The target was a Desulfovibrio protein, or possibly one domain of it, that contains C4 zinc fingers of the topoisomerase DNA-binding type. Its site was a broad surface of strands and loops, mixing aromatic and charged side chains.

Target sequence: MGSPADVACPTCPKCGALLRLKSGSRGTFWSCSKYPDCAFTADDVEGQPLLKQCPECHSYLRYGANAIGPFTACYVKEKHADGQVHFFDNEGNPQQGLPPLPEAKGTFTCPECRNNLKYFRVKKGPNKGHMCFGCFESEKHSDNQPHFFADKGGAPVF

The starting design, a 70-residue minibinder: QIEFFINYDKKNKHLIIIRYDDDPPKGYGGRLDLIPMNVPEEEVKKIKSYSKEKLEKMFKAIDNGESVLR

Co-folded model of the target and the binder:
Amino acid sequence: MGSPADVACPTCPKCGALLRLKSGSRGTFWSCSKYPDCAFTADDVEGQPLLKQCPECHSYLRYGANAIGPFTACYVKEKHADGQVHFFDNEGNPQQGLPPLPEAKGTFTCPECRNNLKYFRVKKGPNKGHMCFGCFESEKHSDNQPHFFADKGGAPVF
Amino acid sequence: QIEFFINYDKKNKHLIIIRYDDDPPKGYGGRLDLIPMNVPEEEVKKIKSYSKEKLEKMFKAIDNGESVLR
């Protein structure tokens, strides 16, 4: 059986020219061979250009990955009835938001500025995927920096 | 060109801050990134009022995953 992969030369949906796989500082992506006359780009997903379109507004989807895994989204929210960014799984099915985060055991405040701590998942490093508390009111801190506190069972370690 | 979008998922009480970079650095297109947070609804207004600069600092700080512990 002849495989379509033997002619895997994807074409730009905007102008019909070939797309070319390129490497950049943030990873691989696909670019129209007629750049700069055609500036179309697509994210790279496992060696293929992401050419899926939002079912509502038909804008091309963008790929991202974070501590909770890969996702695709349509960020053209002004064209959406609910005015929001729409998320999709790798199969193109709508995701109704992200998986729930663990709940903190209560409301906790920054020891310096008394603003509420935000509870979120670490994106990089040895604690990737673990929860963390942070205060991002940098301008109210003497060091002008955000402050982070480790999570222990849903409560910050000060 | 960096743009920020904020979704609030009332069912799960999740706020999602989405960062999109549509300025192509040296042959690279935009890539989505996001930070989901567990926040009470009253914090949503506050976060929506954050400047682009503050949101960018926030992403960079979380992206590093490490901080000065206090």

All structures and binding outcomes here were computed, and none was measured. Each variant was built on, and compared with, the best design so far, called the reference. Changes were carried forward only when a variant became the reference.

## Variant 1: K11E+P36V+E43R

Computed binding fell sharply with K11E+P36V+E43R. In the reference, loop residue K11 had no stable partner, P36 in the third strand rested on target L98, and E43 in the first helix formed a salt bridge with target K118. Arginine there might repel that lysine, but the variant could not be placed reliably, leaving the cause open.

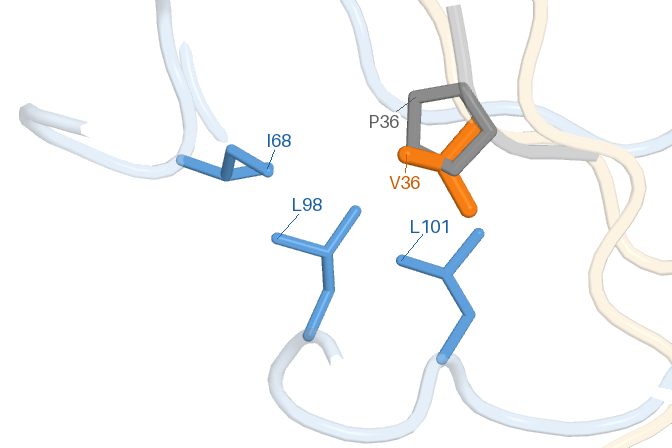
P36V near target L98 and L101, with the old side chain gray, the new one orange and target residues blue. Each close-up shows one of several predicted models, with close polar atoms joined by dashes; the text goes by what most predictions agree on, which may be fewer bonds.

## Variant 2: G30S+R31F+K46Q

G30S+R31F+K46Q was predicted to impair binding. In the loop before the third strand, S30 gained a hydrogen bond to target R62, and F31 settled against target G64 and F71. Helix residue 46 traded its links to target N115 and E137 for a hydrogen bond to target K118, while binder N7 lost hold of target Q84 and V85. The losses apparently outweighed the gains.

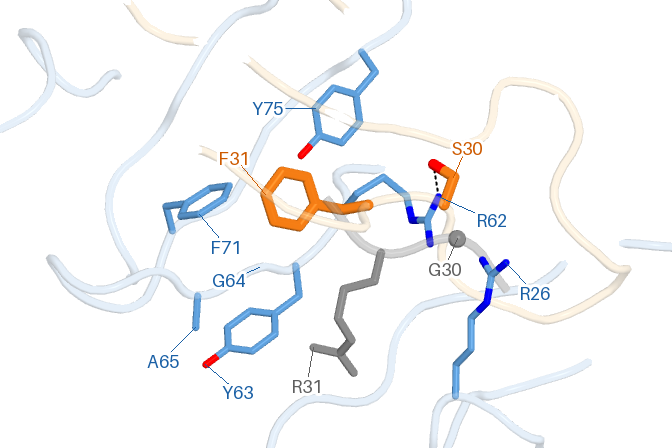
R31F and G30S with target R62, Y63, G64 and F71.

## Variant 3: M37W

M37W lowered predicted affinity. In the third strand, methionine had lain against target K118 and F136; tryptophan kept both and added F120. The contacts did not explain the decline, though a rigid double ring may fit less easily than a flexible chain.

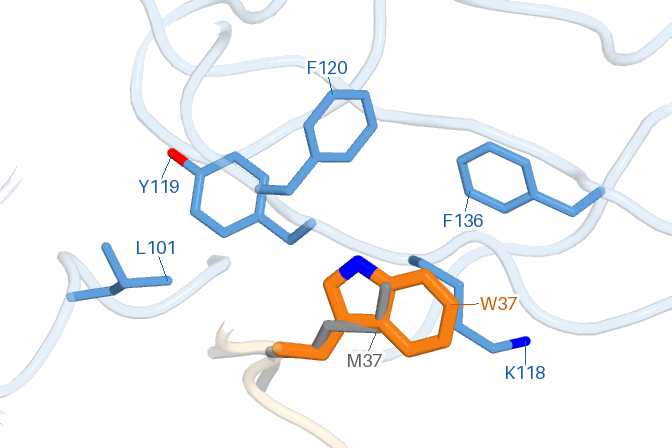
M37W beside target K118, F120 and F136.

## Variant 4: F5Y+R31D+R70Q

By the model, F5Y+R31D+R70Q was far less likely to bind. F5, in the first strand, had contacted target Y75, K77 and V85, while the two loop arginines only grazed the target. Both positive charges were removed and a negative one added, but without a trustworthy pose no single change could be blamed.

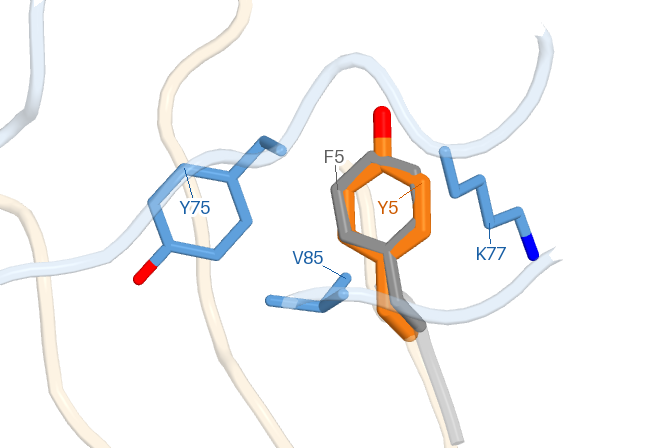
F5Y with target Y75, K77 and V85.

## Variant 5: Y28V

Y28V was predicted to be tolerated, with no clear gain. Neither side chain at this loop position made lasting contact with the target, which probably explained why the ring was dispensable.

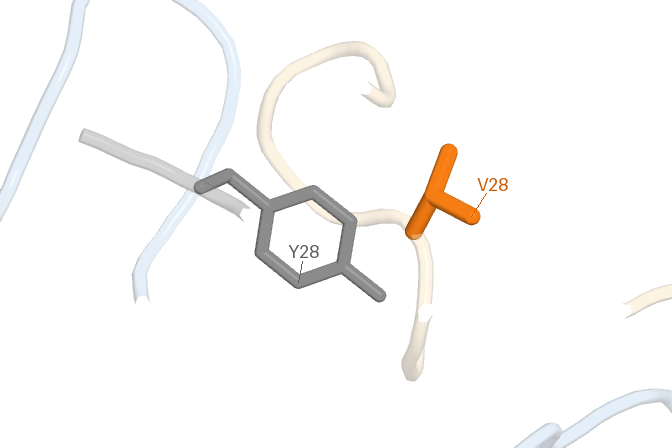
Y28V, with the old binder overlaid on the new pose and no target residue near enough to draw.

## Variant 6: H14R

Computed binding held about level with H14R. Histidine, in the second strand, had leaned on target P100 and L101 and hydrogen-bonded to the latter's backbone. Arginine merely brushed that loop, suggesting that these contacts contributed little.

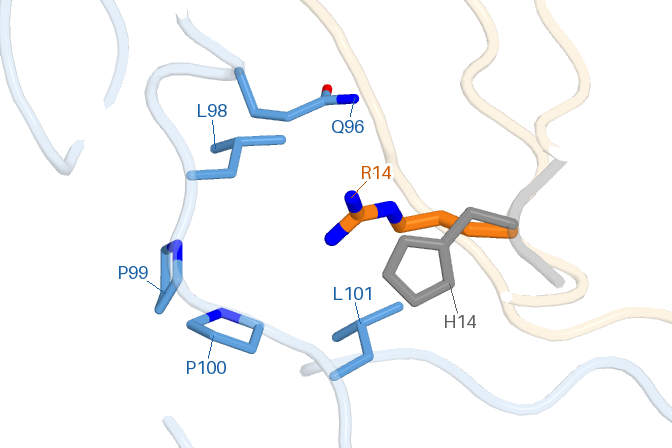
H14R beside target P99, P100 and L101.

## Variant 7: D21K+K46I+I62V

D21K+K46I+I62V was predicted to be severely damaging. D21, in the second strand, had no regular partner. Isoleucine at 46 could not keep the salt bridge to target E137, and valine shortened a second-helix side chain that had nestled against target F120, K123 and F136. Either loss might have mattered, but no dependable pose emerged.

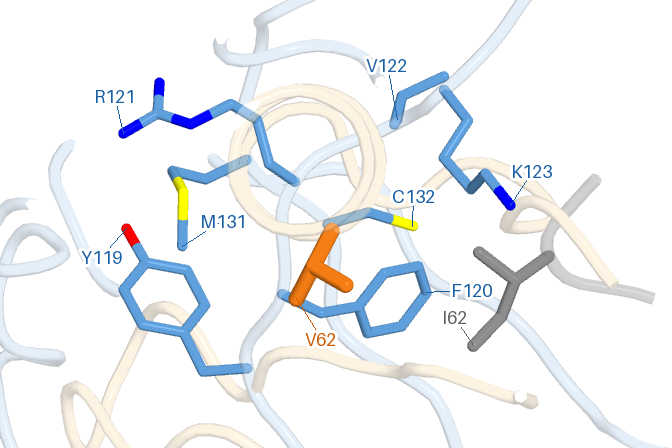
I62V near target F120, V122 and K123, with the variant overlaid on the earlier design's pose.

## Variant 8: S67L

Predicted affinity rose with S67L. Serine, in the binder's C-terminal loop, had contacted only target F148, whereas leucine also reached F120 and V122. Nearby, binder L69 gained target F148 and A150, and binder R70 formed a backbone hydrogen bond with F148. Leucine probably covered this hydrophobic patch better and steadied the tail. This variant became the reference.

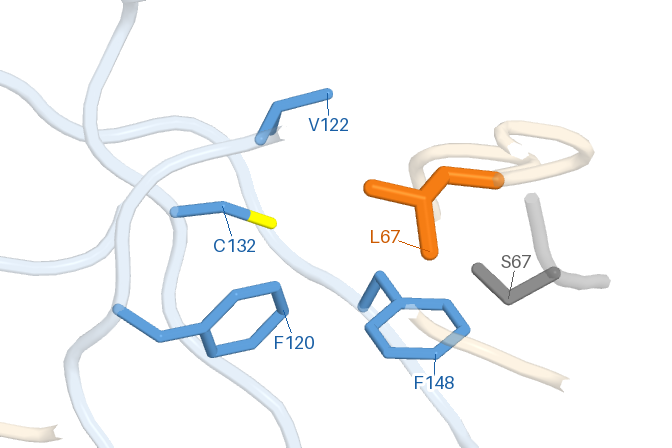
S67L with target F120, V122 and F148.

## Variant 9: E42Q+E43T+R70K

E42Q+E43T+R70K sent computed binding down steeply. In the first helix, E42 had been peripheral, but E43 had bonded to target N116 and K118. Terminal R70 had by now engaged target D143, H147 and F149. Threonine lacks glutamate's charge and reach, and lysine offers fewer hydrogen bonds than arginine, but the pose was too uncertain to test either explanation.

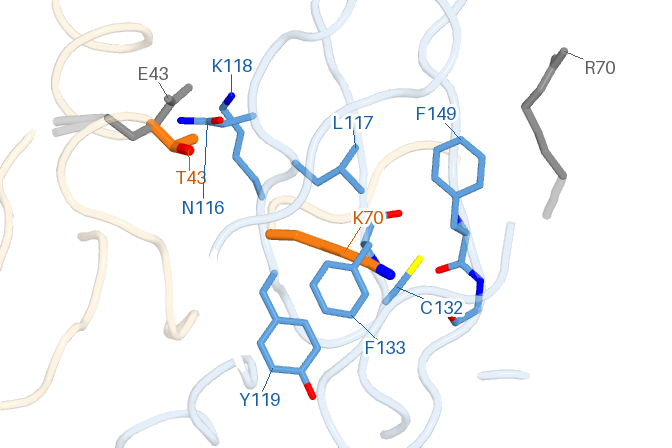
R70K and E43T near target N116, K118 and F149, with the variant overlaid on the earlier design's pose.

## Variant 10: L69Q

L69Q made the design less likely to bind, by the model. Leucine in the tail had lain across target F148, F149 and A150, which glutamine scarcely reached. Binder L67 also lost target F120, and binder R70 its hydrogen bond to target H147. A polar amide seemed to suit this oily surface poorly, loosening its neighbours too.

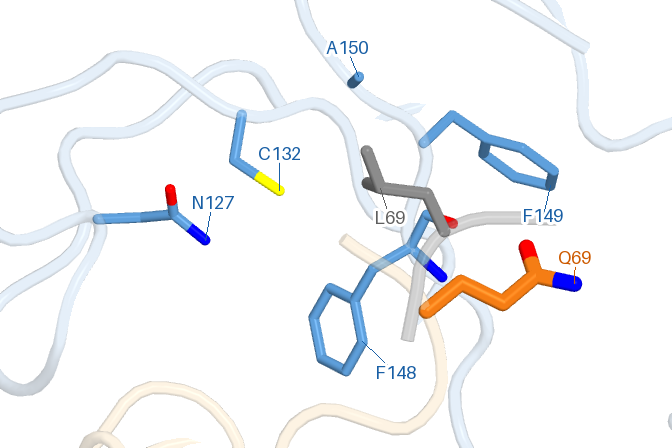
L69Q with target F148, F149 and A150.

## Variant 11: F5Y

F5Y alone left predicted affinity essentially unchanged. Tyrosine kept the first strand's contacts with target Y75, K77 and V85, so the hydroxyl was accommodated. Although the reference had since changed, this suggested that variant 4 suffered from its other changes or their combination.

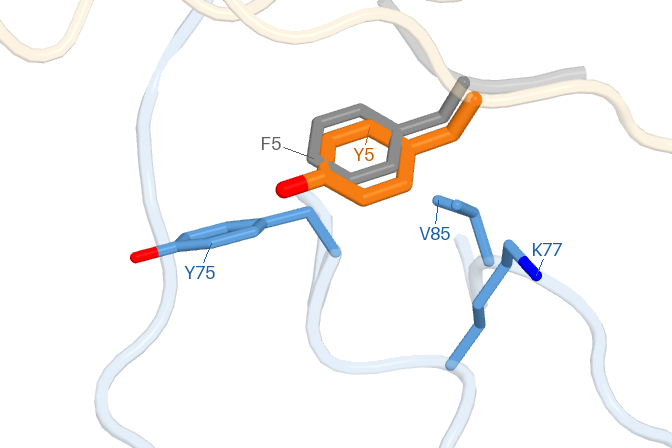
F5Y beside target Y75, K77 and V85.

## Variant 12: K46R

K46R was predicted to be neutral. Arginine kept the first helix's hydrogen bond to target N115, but lost the salt bridge to target E137 and approached the like-charged target K140. That bridge therefore seemed dispensable, and an incomplete explanation for variants 2 and 7.

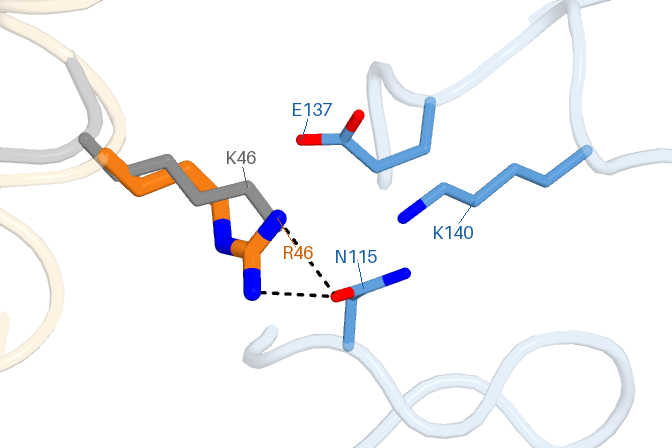
K46R with target N115, E137 and K140.

## Variant 13: E43L+K54R+A61N

Predicted affinity was much lower for E43L+K54R+A61N. Leucine gave up the bonds from position 43 to target N116 and K118. In the second helix, R54 retained the salt bridge to target E137 but not the hydrogen bond to the target F136 backbone, and N61 met target P146. Binder L32 also lost its backbone pairing with target Y63. Every variant replacing E43 had fared very poorly, hinting that the acid mattered, though it was never changed alone.

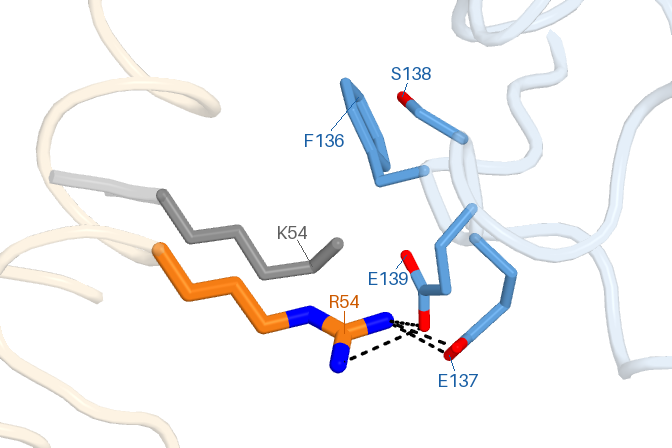
K54R near target F136, E137 and E139.

## Variant 14: D33N+E42Q+Y50R

D33N+E42Q+Y50R had little effect on computed binding. Strand position 33 and helix position 42 stayed at the fringe of the interface. Between the helices, Y50 had hydrogen-bonded to target K118 and E137; arginine formed a salt bridge with the glutamate but brought like charge near the lysine. Attraction and repulsion may have cancelled.

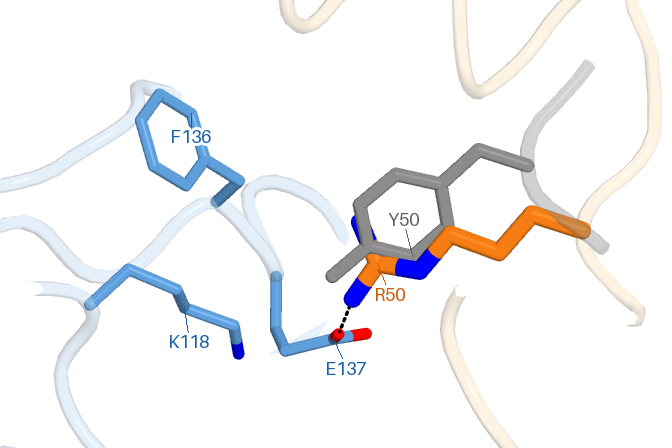
Y50R with target K118, F136 and E137.

## Variant 15: M37V

The model rated M37V about as likely to bind as the reference. Valine, which suits strands, kept contact with target K118 but no longer reached F136. Together with M37W, this suggested that position 37 accepted a smaller side chain more readily than a bulkier one.

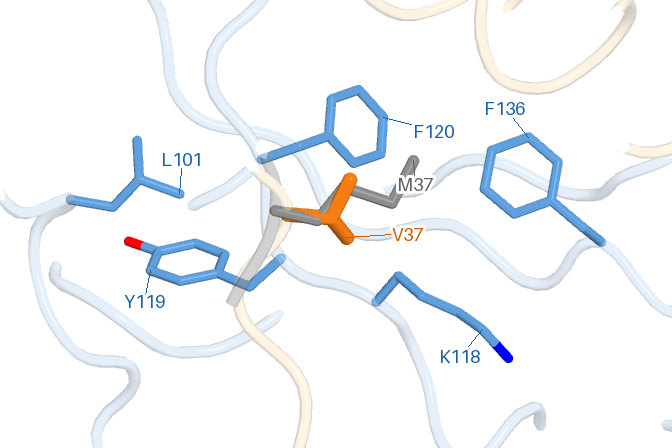
M37V beside target K118, F120 and F136.

## Variant 16: E3D

With E3D, predicted affinity stayed much the same. The change shortened a first-strand side chain while preserving its charge, and neither acid engaged the target consistently.

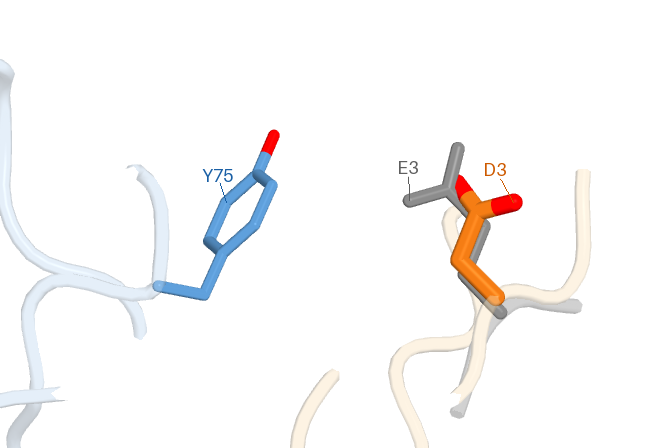
E3D with target Y75.

## Variant 17: N38V

N38V was predicted to improve binding. Asparagine, in the third strand, had contacted target E103 and Y119 and hydrogen-bonded to the target A104 backbone. Valine gave up E103 and A104 but fitted against target L101 and Y119, keeping the backbone pairing with Y119. A nonpolar, strand-favouring residue probably suited this spot better. N38V joined S67L in the reference.

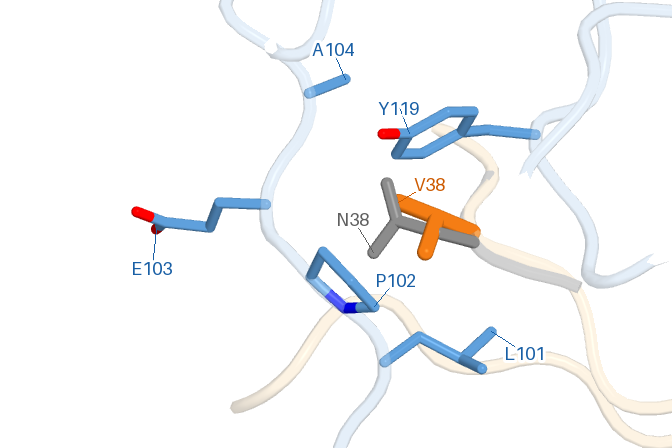
N38V with target L101, E103, A104 and Y119.

## Variant 18: Y20K+G29R+P36E

Computed binding went up with Y20K+G29R+P36E. Glycine 29 had hardly met the target; arginine extended from that loop to target F29, T41 and A42, forming a salt bridge with target D43. In the third strand, E36 kept target L98, added L101, and made both a salt bridge and a backbone hydrogen bond with target R121. Unlike proline, glutamate has a backbone NH available for strand pairing.

In the second strand, K20 retained the tyrosine's contact with target Y75. Both K20 and R29 put positive charge near target R62, perhaps offset by a new salt bridge from binder D22. No change was tested alone, and all three were carried forward.

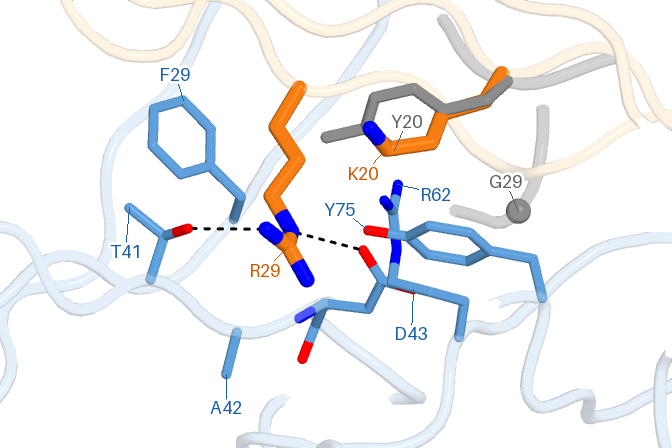
G29R and Y20K with target F29, T41, D43, R62 and Y75, the old binder overlaid on the new pose.

## What the target wanted

The best design overall combined Y20K+G29R+P36E+N38V+S67L. Its interface was modelled with confidence, and its predicted binding was far better than at the start.

Final sequence: QIEFFINYDKKNKHLIIIRKDDDPPKGYRGRLDLIEMVVPEEEVKKIKSYSKEKLEKMFKAIDNGELVLR

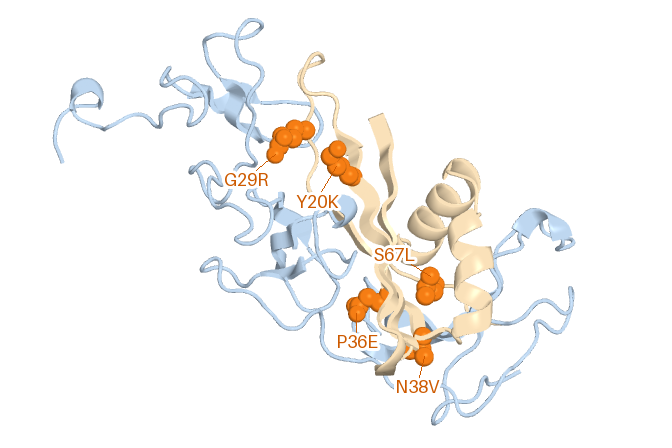
The final complex, with the target pale blue, the binder pale orange and side chains that differ from the start as orange spheres.

The predictions favoured nonpolar side chains at three binder positions, each tested alone: leucine at 67 against target F120, V122 and F148, leucine at 69 against target F148 and F149, and valine at 38 against target L101 and Y119. Binder I16, I18, L32 and L34 covered the hydrophobic surface around target F71, F87 and L98, though they were never varied.

Around these, the predictions favoured backbone pairing along the third strand and complementary charges: binder R29 with target D43, and binder E36 with target R121, both supported only as part of a joint change. Binder E43, I62 and R70 seemed worth keeping, again on evidence from combined changes. Modest substitutions at binder positions 3, 5, 14, 28 and 46 offered no predicted gain. The clearest things to avoid, by the model, were tryptophan's bulk at 37 and a polar residue such as glutamine at 69.